Q: The target is kinesin light chain from Microcystis, possibly a single domain of it.

Target sequence: MYKRSLSLIEQLLQENHPDVATSLNNLAELYKYQGRYAEAEPLYVRAIAIYQERLGENHPHTQTVRQNFMILLSRLSDKEL

Starting nanobody, numbered sequentially: QVQLQESGGGLVQAGGSLRLSCAASGRTFLTVFMGWFRQAPGKEREFVATILWLSGITYYTDSVKGRFTISRDNAKNTVYLQMNSLKPDDTAVYYCAALLPYNVNYNAASGYDYWGQGTQVTVSS

The predicted pose of the binder on its target:
Amino acid sequence: MYKRSLSLIEQLLQENHPDVATSLNNLAELYKYQGRYAEAEPLYVRAIAIYQERLGENHPHTQTVRQNFMILLSRLSDKEL
Amino acid sequence: QVQLQESGGGLVQAGGSLRLSCAASGRTFLTVFMGWFRQAPGKEREFVATILWLSGITYYTDSVKGRFTISRDNAKNTVYLQMNSLKPDDTAVYYCAALLPYNVNYNAASGYDYWGQGTQVTVSS
Repeated sequence: MYKRSLSLIEQLLQENHPDVATSLNNLAELYKYQGRYAEAEPLYVRAIAIYQERLGENHPHTQTVRQNFMILLSRLSDKEL
Repeated sequence: QVQLQESGGGLVQAGGSLRLSCAASGRTFLTVFMGWFRQAPGKEREFVATILWLSGITYYTDSVKGRFTISRDNAKNTVYLQMNSLKPDDTAVYYCAALLPYNVNYNAASGYDYWGQGTQVTVSS
């Protein structure tokens, strides 16, 4: 990488950077706080996909987003009860 | 923890339609994707269609796009697969499957923890 101009491929890879997943998780957390669960769901899913691929399944960021998503899903279980 | 029960399979002529149902019971809040795989004789299970539980966003394998429609009834915890314009190549056992929230690889059978028993779909020429 380093000396040449960024290629289209490199720019596409940067769009899947872990920082993108962090932003998606933060936006999903806002939607969850607002009770907008259907809008949060795809953002959590995308954030998990990026973190899982780029950082690995056991990475703390991956585990944190999964936990945040599980909290949302557990709130749906409480409403059904 | 999640139990899945398929229904609606059968024998149909090419060009016909069938509607598959998959009723989920147990701790259904554990599912994030619920969908369908199929397995023809001598072949591996292949992805057909899946739906995100809350948003309703759908994904399809290319060979069924425009012919199959997946949908969900949240009140019944049931997923449907409407299969139109059926072809002999669609002949297979169709399996309902549910993906846990920790795995988002919706098109890979190996990631799914919960499966139904399968329902046979046979499309005659």

All structures and effects here are computed predictions, and none has been confirmed by experiment.

What does Leu52Asp do in the binder's CDR2?

A: It is predicted to be severely damaging. Leu52 rests against target Glu41 and Pro42, whereas the mutant has no reliable pose. Aspartate probably both removes nonpolar packing and repels Glu41.

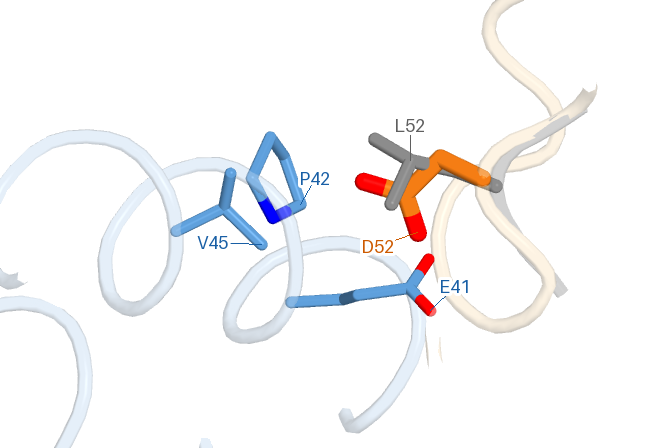
Leu52Asp overlaid on the earlier pose near target Glu41, Pro42 and Val45, with the old side chain gray, the new orange and target residues blue. Each close-up shows one of several predicted models, with close polar atoms joined by dashes; the text counts only contacts that most of the models share.

Q: What about Pro101Ile in CDR3?

A: It is predicted to be tolerated. Like proline, isoleucine meets the hydrophobic target residues Phe69, Met70 and Leu73, though a little packing is lost elsewhere. The starting design remains the current lead.

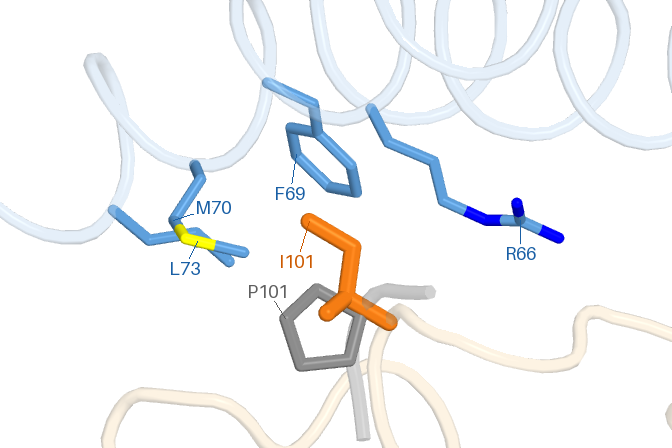
Pro101Ile with target Arg66, Phe69, Met70 and Leu73.

Q: And Pro101Ala?

A: This too is predicted to be neutral and is not kept. The smaller alanine reaches only target Phe69, but binder Leu30 now touches Leu73, perhaps compensating.

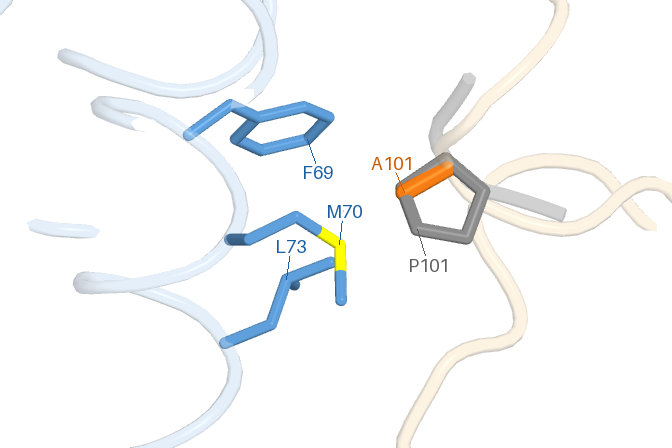
Pro101Ala with target Phe69, Met70 and Leu73.

Q: How does Ser55Asn + Tyr102Gly fare?

A: It scores far below the current lead. Ser55 hydrogen-bonds to target Glu41, while Tyr102 lies against target Arg66 and bonds to it through the backbone. The candidate has no dependable pose, and either mutation could be responsible.

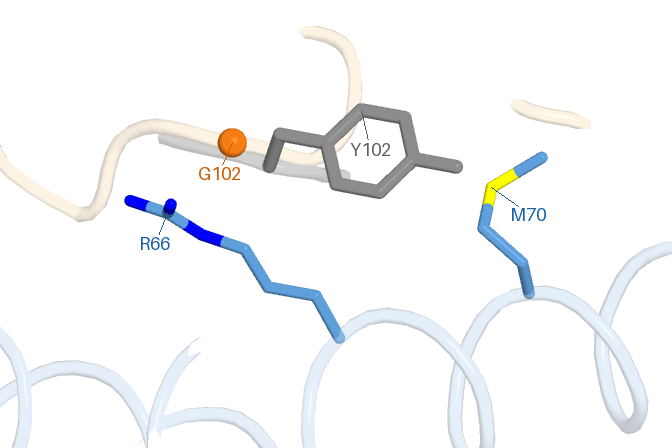
Tyr102Gly overlaid on the earlier pose near target Arg66 and Met70.

Q: What happens with Leu54Phe + Ser55Asp?

A: The pair is predicted to be strongly deleterious, leaving no credible pose. Leu54 nestles among target Tyr37, Ala38, Glu41 and Leu76. A ring may crowd that site, or aspartate may repel Glu41, serine's former partner.

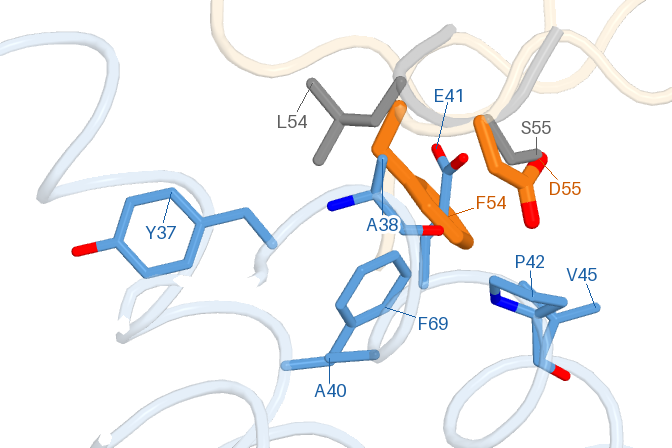
Leu54Phe + Ser55Asp overlaid on the earlier pose near target Tyr37, Ala38, Glu41 and Pro42.

Q: And Tyr102Glu?

A: It scores level with the current lead, which stays. Glutamate gives up the packing against target Arg66 but keeps the backbone hydrogen bond, suggesting the ring is dispensable.

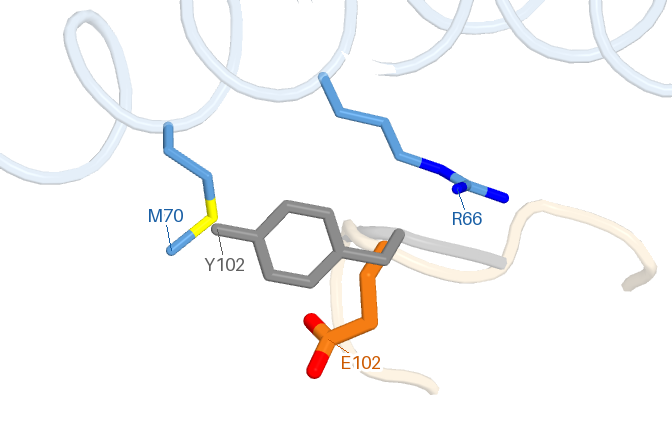
Tyr102Glu with target Arg66 and Met70.

Q: What about Leu52Ile + Pro101Arg?

A: This candidate badly underperforms in silico and cannot be placed with confidence. Isoleucine's branching may fit poorly against target Glu41 and Pro42, or arginine's charge may disrupt proline's hydrophobic site around target Phe69.

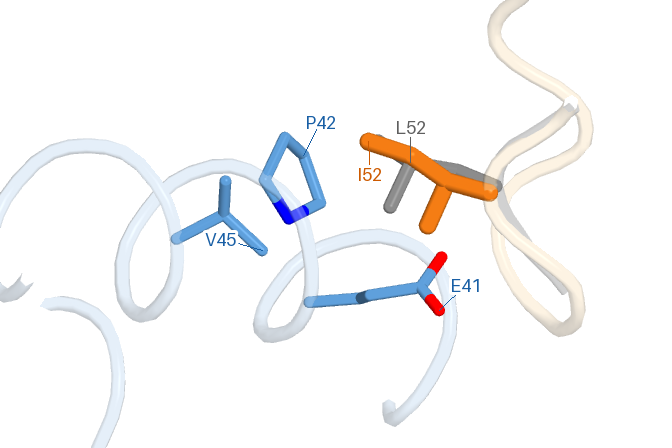
Leu52Ile overlaid on the earlier pose near target Glu41, Pro42 and Val45.

Q: How does Phe29Arg + Asn105Thr do?

A: It is predicted to be highly advantageous and becomes the current lead. In CDR1, Phe29 only leans on target Ser77, while arginine adds a salt bridge and backbone hydrogen bond to Asp78. In CDR3, Asn105 grazes target Gln52, while threonine hydrogen-bonds to it. Binder Asn103 also bonds to Gln52, and binder Leu30 settles against target Met70 and Leu73. Either mutation, or both, could supply the gain.

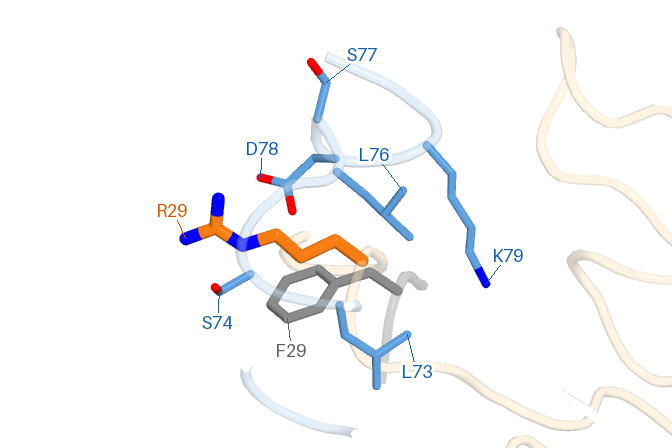
Phe29Arg with target Leu76, Ser77, Asp78 and Lys79.

Q: From that lead, what does Leu54Ile + Tyr102Asp do?

A: It scores below the current lead. Isoleucine keeps leucine's contacts and adds target Ala38. Aspartate retains the backbone bond to target Arg66 but loses tyrosine's packing on Met70, a possible cause.

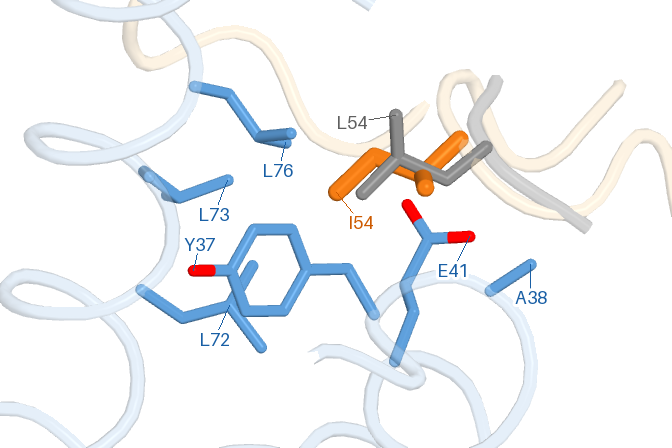
Leu54Ile with target Tyr37, Ala38, Glu41 and Leu76.

Q: And Phe33Glu in CDR1?

A: The mutation is predicted to be very damaging, with no trustworthy pose. Phe33 covers target Val45, so glutamate presumably puts charge on a nonpolar surface, close to the acidic Glu41.

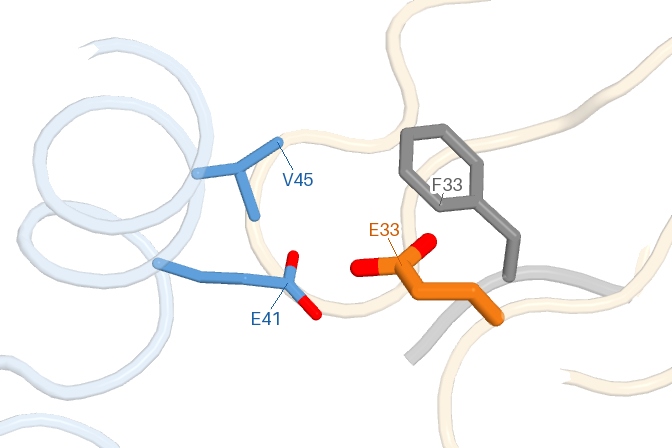
Phe33Glu overlaid on the earlier pose near target Glu41 and Val45.

Q: What about Leu54Val + Asn103Lys?

A: It underperforms the current lead in silico. Valine preserves leucine's contacts, while lysine trades asparagine's hydrogen bonds to target Gln52 and Glu57 for a salt bridge with Glu57. That trade may be unfavorable, or the shorter valine may pack less snugly.

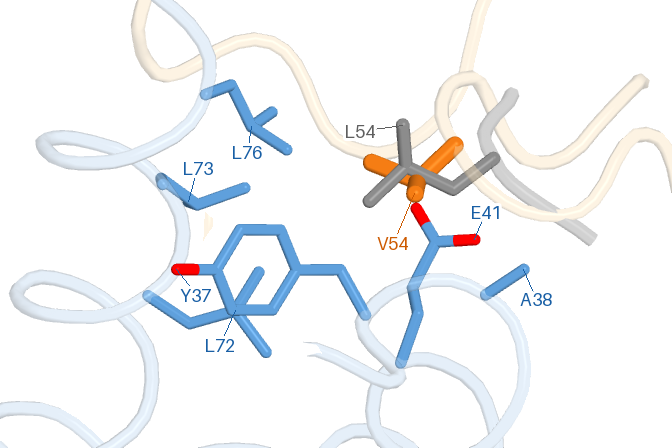
Leu54Val with target Tyr37, Ala38, Glu41 and Leu76.

Q: How does Val32Thr + Leu54Tyr fare?

A: It scores far below the current lead. Threonine still touches target Phe69, but tyrosine loses leucine's contact with target Tyr37. The pose shifts, breaking binder Thr105's bond to target Gln52. Tyrosine's bulk is a plausible cause, though threonine's polarity could contribute.

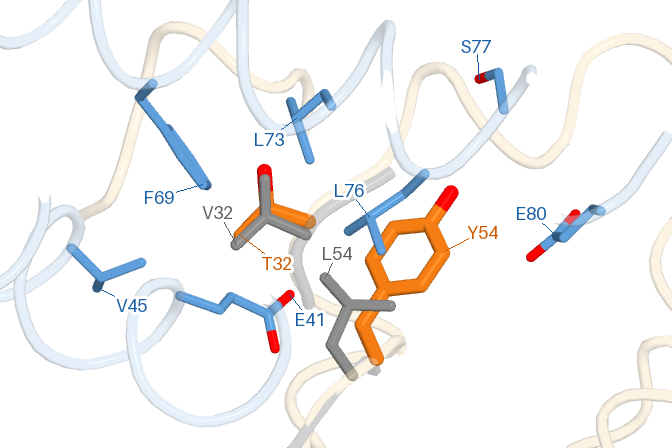
Val32Thr + Leu54Tyr with target Glu41, Phe69, Leu73 and Leu76.

Q: And Arg29Met + Leu30Ile?

A: Together they are predicted to be strongly deleterious. The uncharged methionine loses arginine's salt bridge and backbone bond to target Asp78. Isoleucine merely brushes target Leu73, where leucine packs against both it and Met70. Binder Thr105 also lets go of target Gln52.

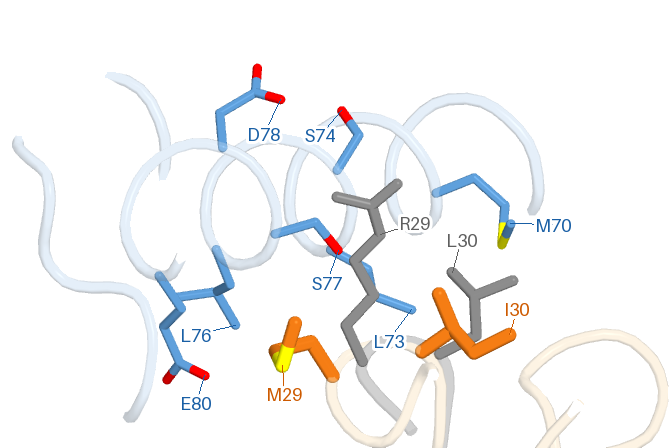
Arg29Met + Leu30Ile with target Met70, Leu73, Ser77 and Asp78.

Q: What does Val32Asp do?

A: It is predicted to be damaging. Aspartate keeps valine's contact with target Phe69 but sits near the like-charged Glu41. Repulsion may explain why binder Leu30 also comes away from target Met70 and Leu73.

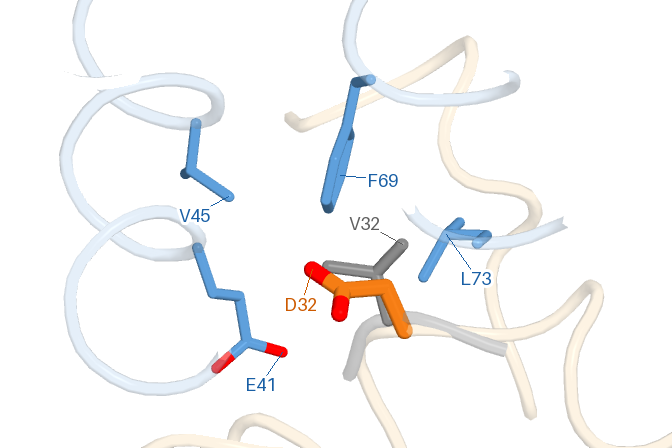
Val32Asp with target Glu41, Val45, Phe69 and Leu73.

Q: What about Leu54Ile + Thr105Asn?

A: The candidate scores below the current lead. Isoleucine again holds leucine's contacts, but asparagine finds no stable partner. Losing threonine's hydrogen bond to target Gln52 seems the likelier cause.

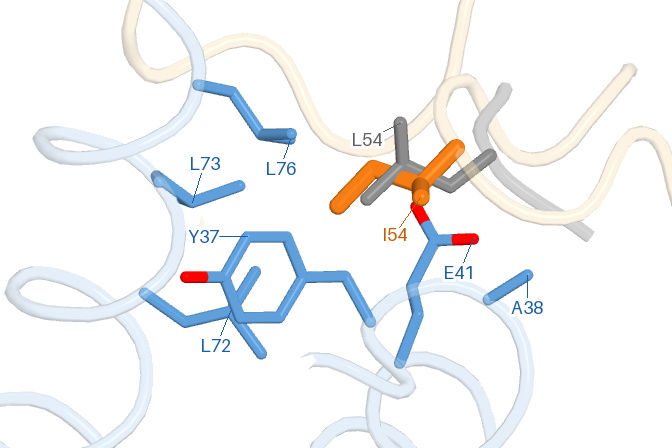
Leu54Ile with target Tyr37, Ala38, Glu41 and Leu76.

Q: How does Leu30Met + Ser55Ala do?

A: It outperforms the current lead in silico and replaces it. Methionine packs against target Met70 and Leu73, as leucine does. Alanine gives up serine's side-chain bond to target Glu41, keeps the backbone bond and gains contact with Pro42. Closer nonpolar packing at either position might account for the gain.

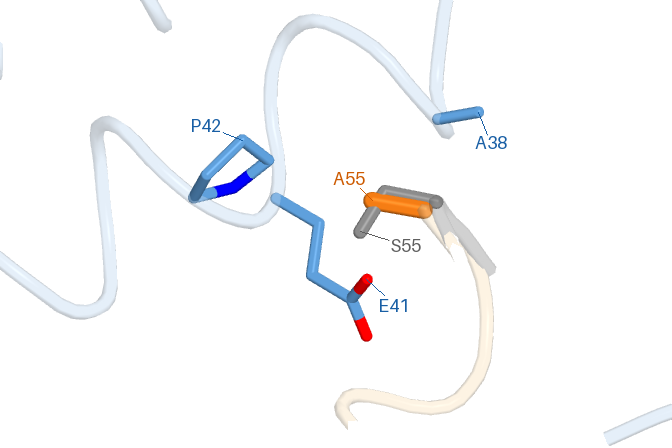
Ser55Ala with target Ala38, Glu41 and Pro42.

Q: And Asn103Ser?

A: It is predicted to be neutral and is not adopted. The shorter serine loses asparagine's hydrogen bonds to target Gln52 and Glu57, and binder Val104 and Thr105 also release Gln52. New CDR1 contacts with target Leu76 and Lys79 may offset this.

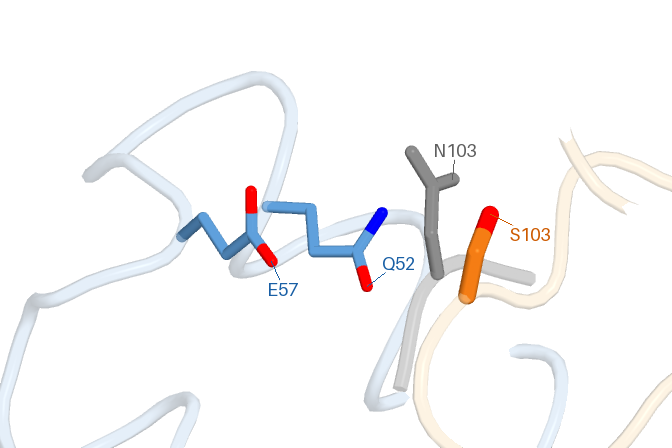
Asn103Ser with target Gln52 and Glu57.

Q: What does Leu54Ile do alone?

A: It is predicted to be tolerated, leaving the current lead unchanged. Isoleucine matches leucine's contacts with target Tyr37, Ala38, Glu41 and Leu76. This suggests that its earlier partners, Tyr102Asp and Thr105Asn, cause those candidates' setbacks, although the background differs.

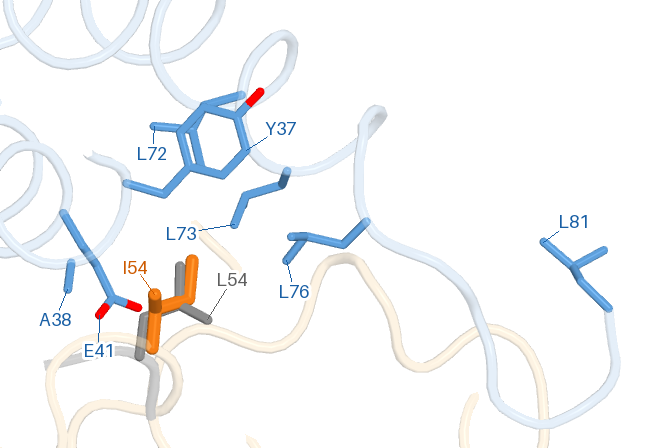
Leu54Ile with target Tyr37, Ala38, Glu41 and Leu76.

Q: What about Trp53Lys in CDR2?

A: It is predicted to be beneficial and is kept. Tryptophan only skims target Glu41, Glu80 and Leu81, and lysine only skims Glu41 and Leu76, so direct contacts explain little. Positive charge may suit these acidic surroundings, and binder Arg29 gains hydrogen bonds to the backbone of target Ser74 and Leu76.

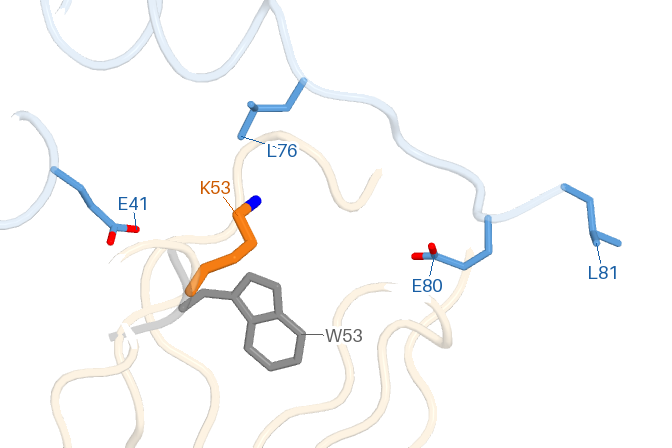
Trp53Lys with target Glu41, Leu76, Glu80 and Leu81.

Q: Which design is best overall?

A: The one carrying Phe29Arg + Leu30Met + Trp53Lys + Ser55Ala + Asn105Thr. It scores far above the start, with a confidently predicted interface.

Final sequence: QVQLQESGGGLVQAGGSLRLSCAASGRTRMTVFMGWFRQAPGKEREFVATILKLAGITYYTDSVKGRFTISRDNAKNTVYLQMNSLKPDDTAVYYCAALLPYNVTYNAASGYDYWGQGTQVTVSS

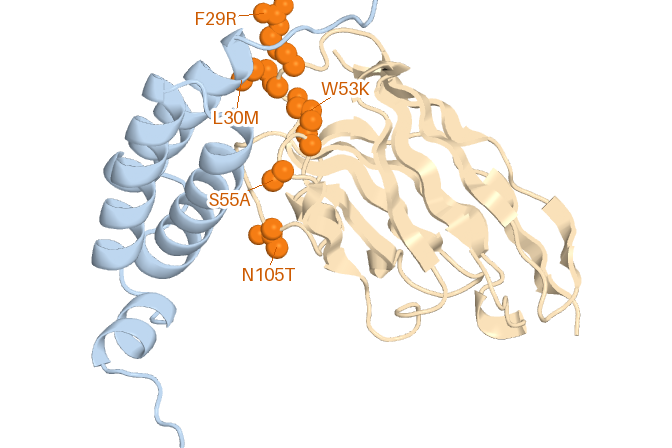
The final complex, with the target pale blue, the binder pale orange and side chains that differ from the start as orange spheres.

Q: What does this target want from a binder?

A: The predictions favor a nonpolar center with polar contacts at its edges. Binder Met30, Val32 and Pro101 cover the target's Phe69, Met70 and Leu73 patch, with isoleucine or alanine also tolerated at 101. Binder Phe33 and Val104 cover target Val45. Around target Glu41 and Pro42, the preference is for leucine at binder position 52, leucine or isoleucine at 54 and a small residue at 55, with backbone hydrogen bonds to Glu41.

At the edges, the predictions favor binder Arg29 paired with target Asp78, Thr105 bonded to target Gln52, and lysine over tryptophan at 53. Binder position 102 bonds to target Arg66 through its backbone and accepts glutamate, while 103 accepts serine.

The clearest thing to avoid is acidic side chains near target Glu41, at binder positions 32, 33 and 52. Aromatic rings at 54, aspartate at 55, arginine at 101 and glycine or aspartate at 102 also look risky, though each appears only alongside another mutation.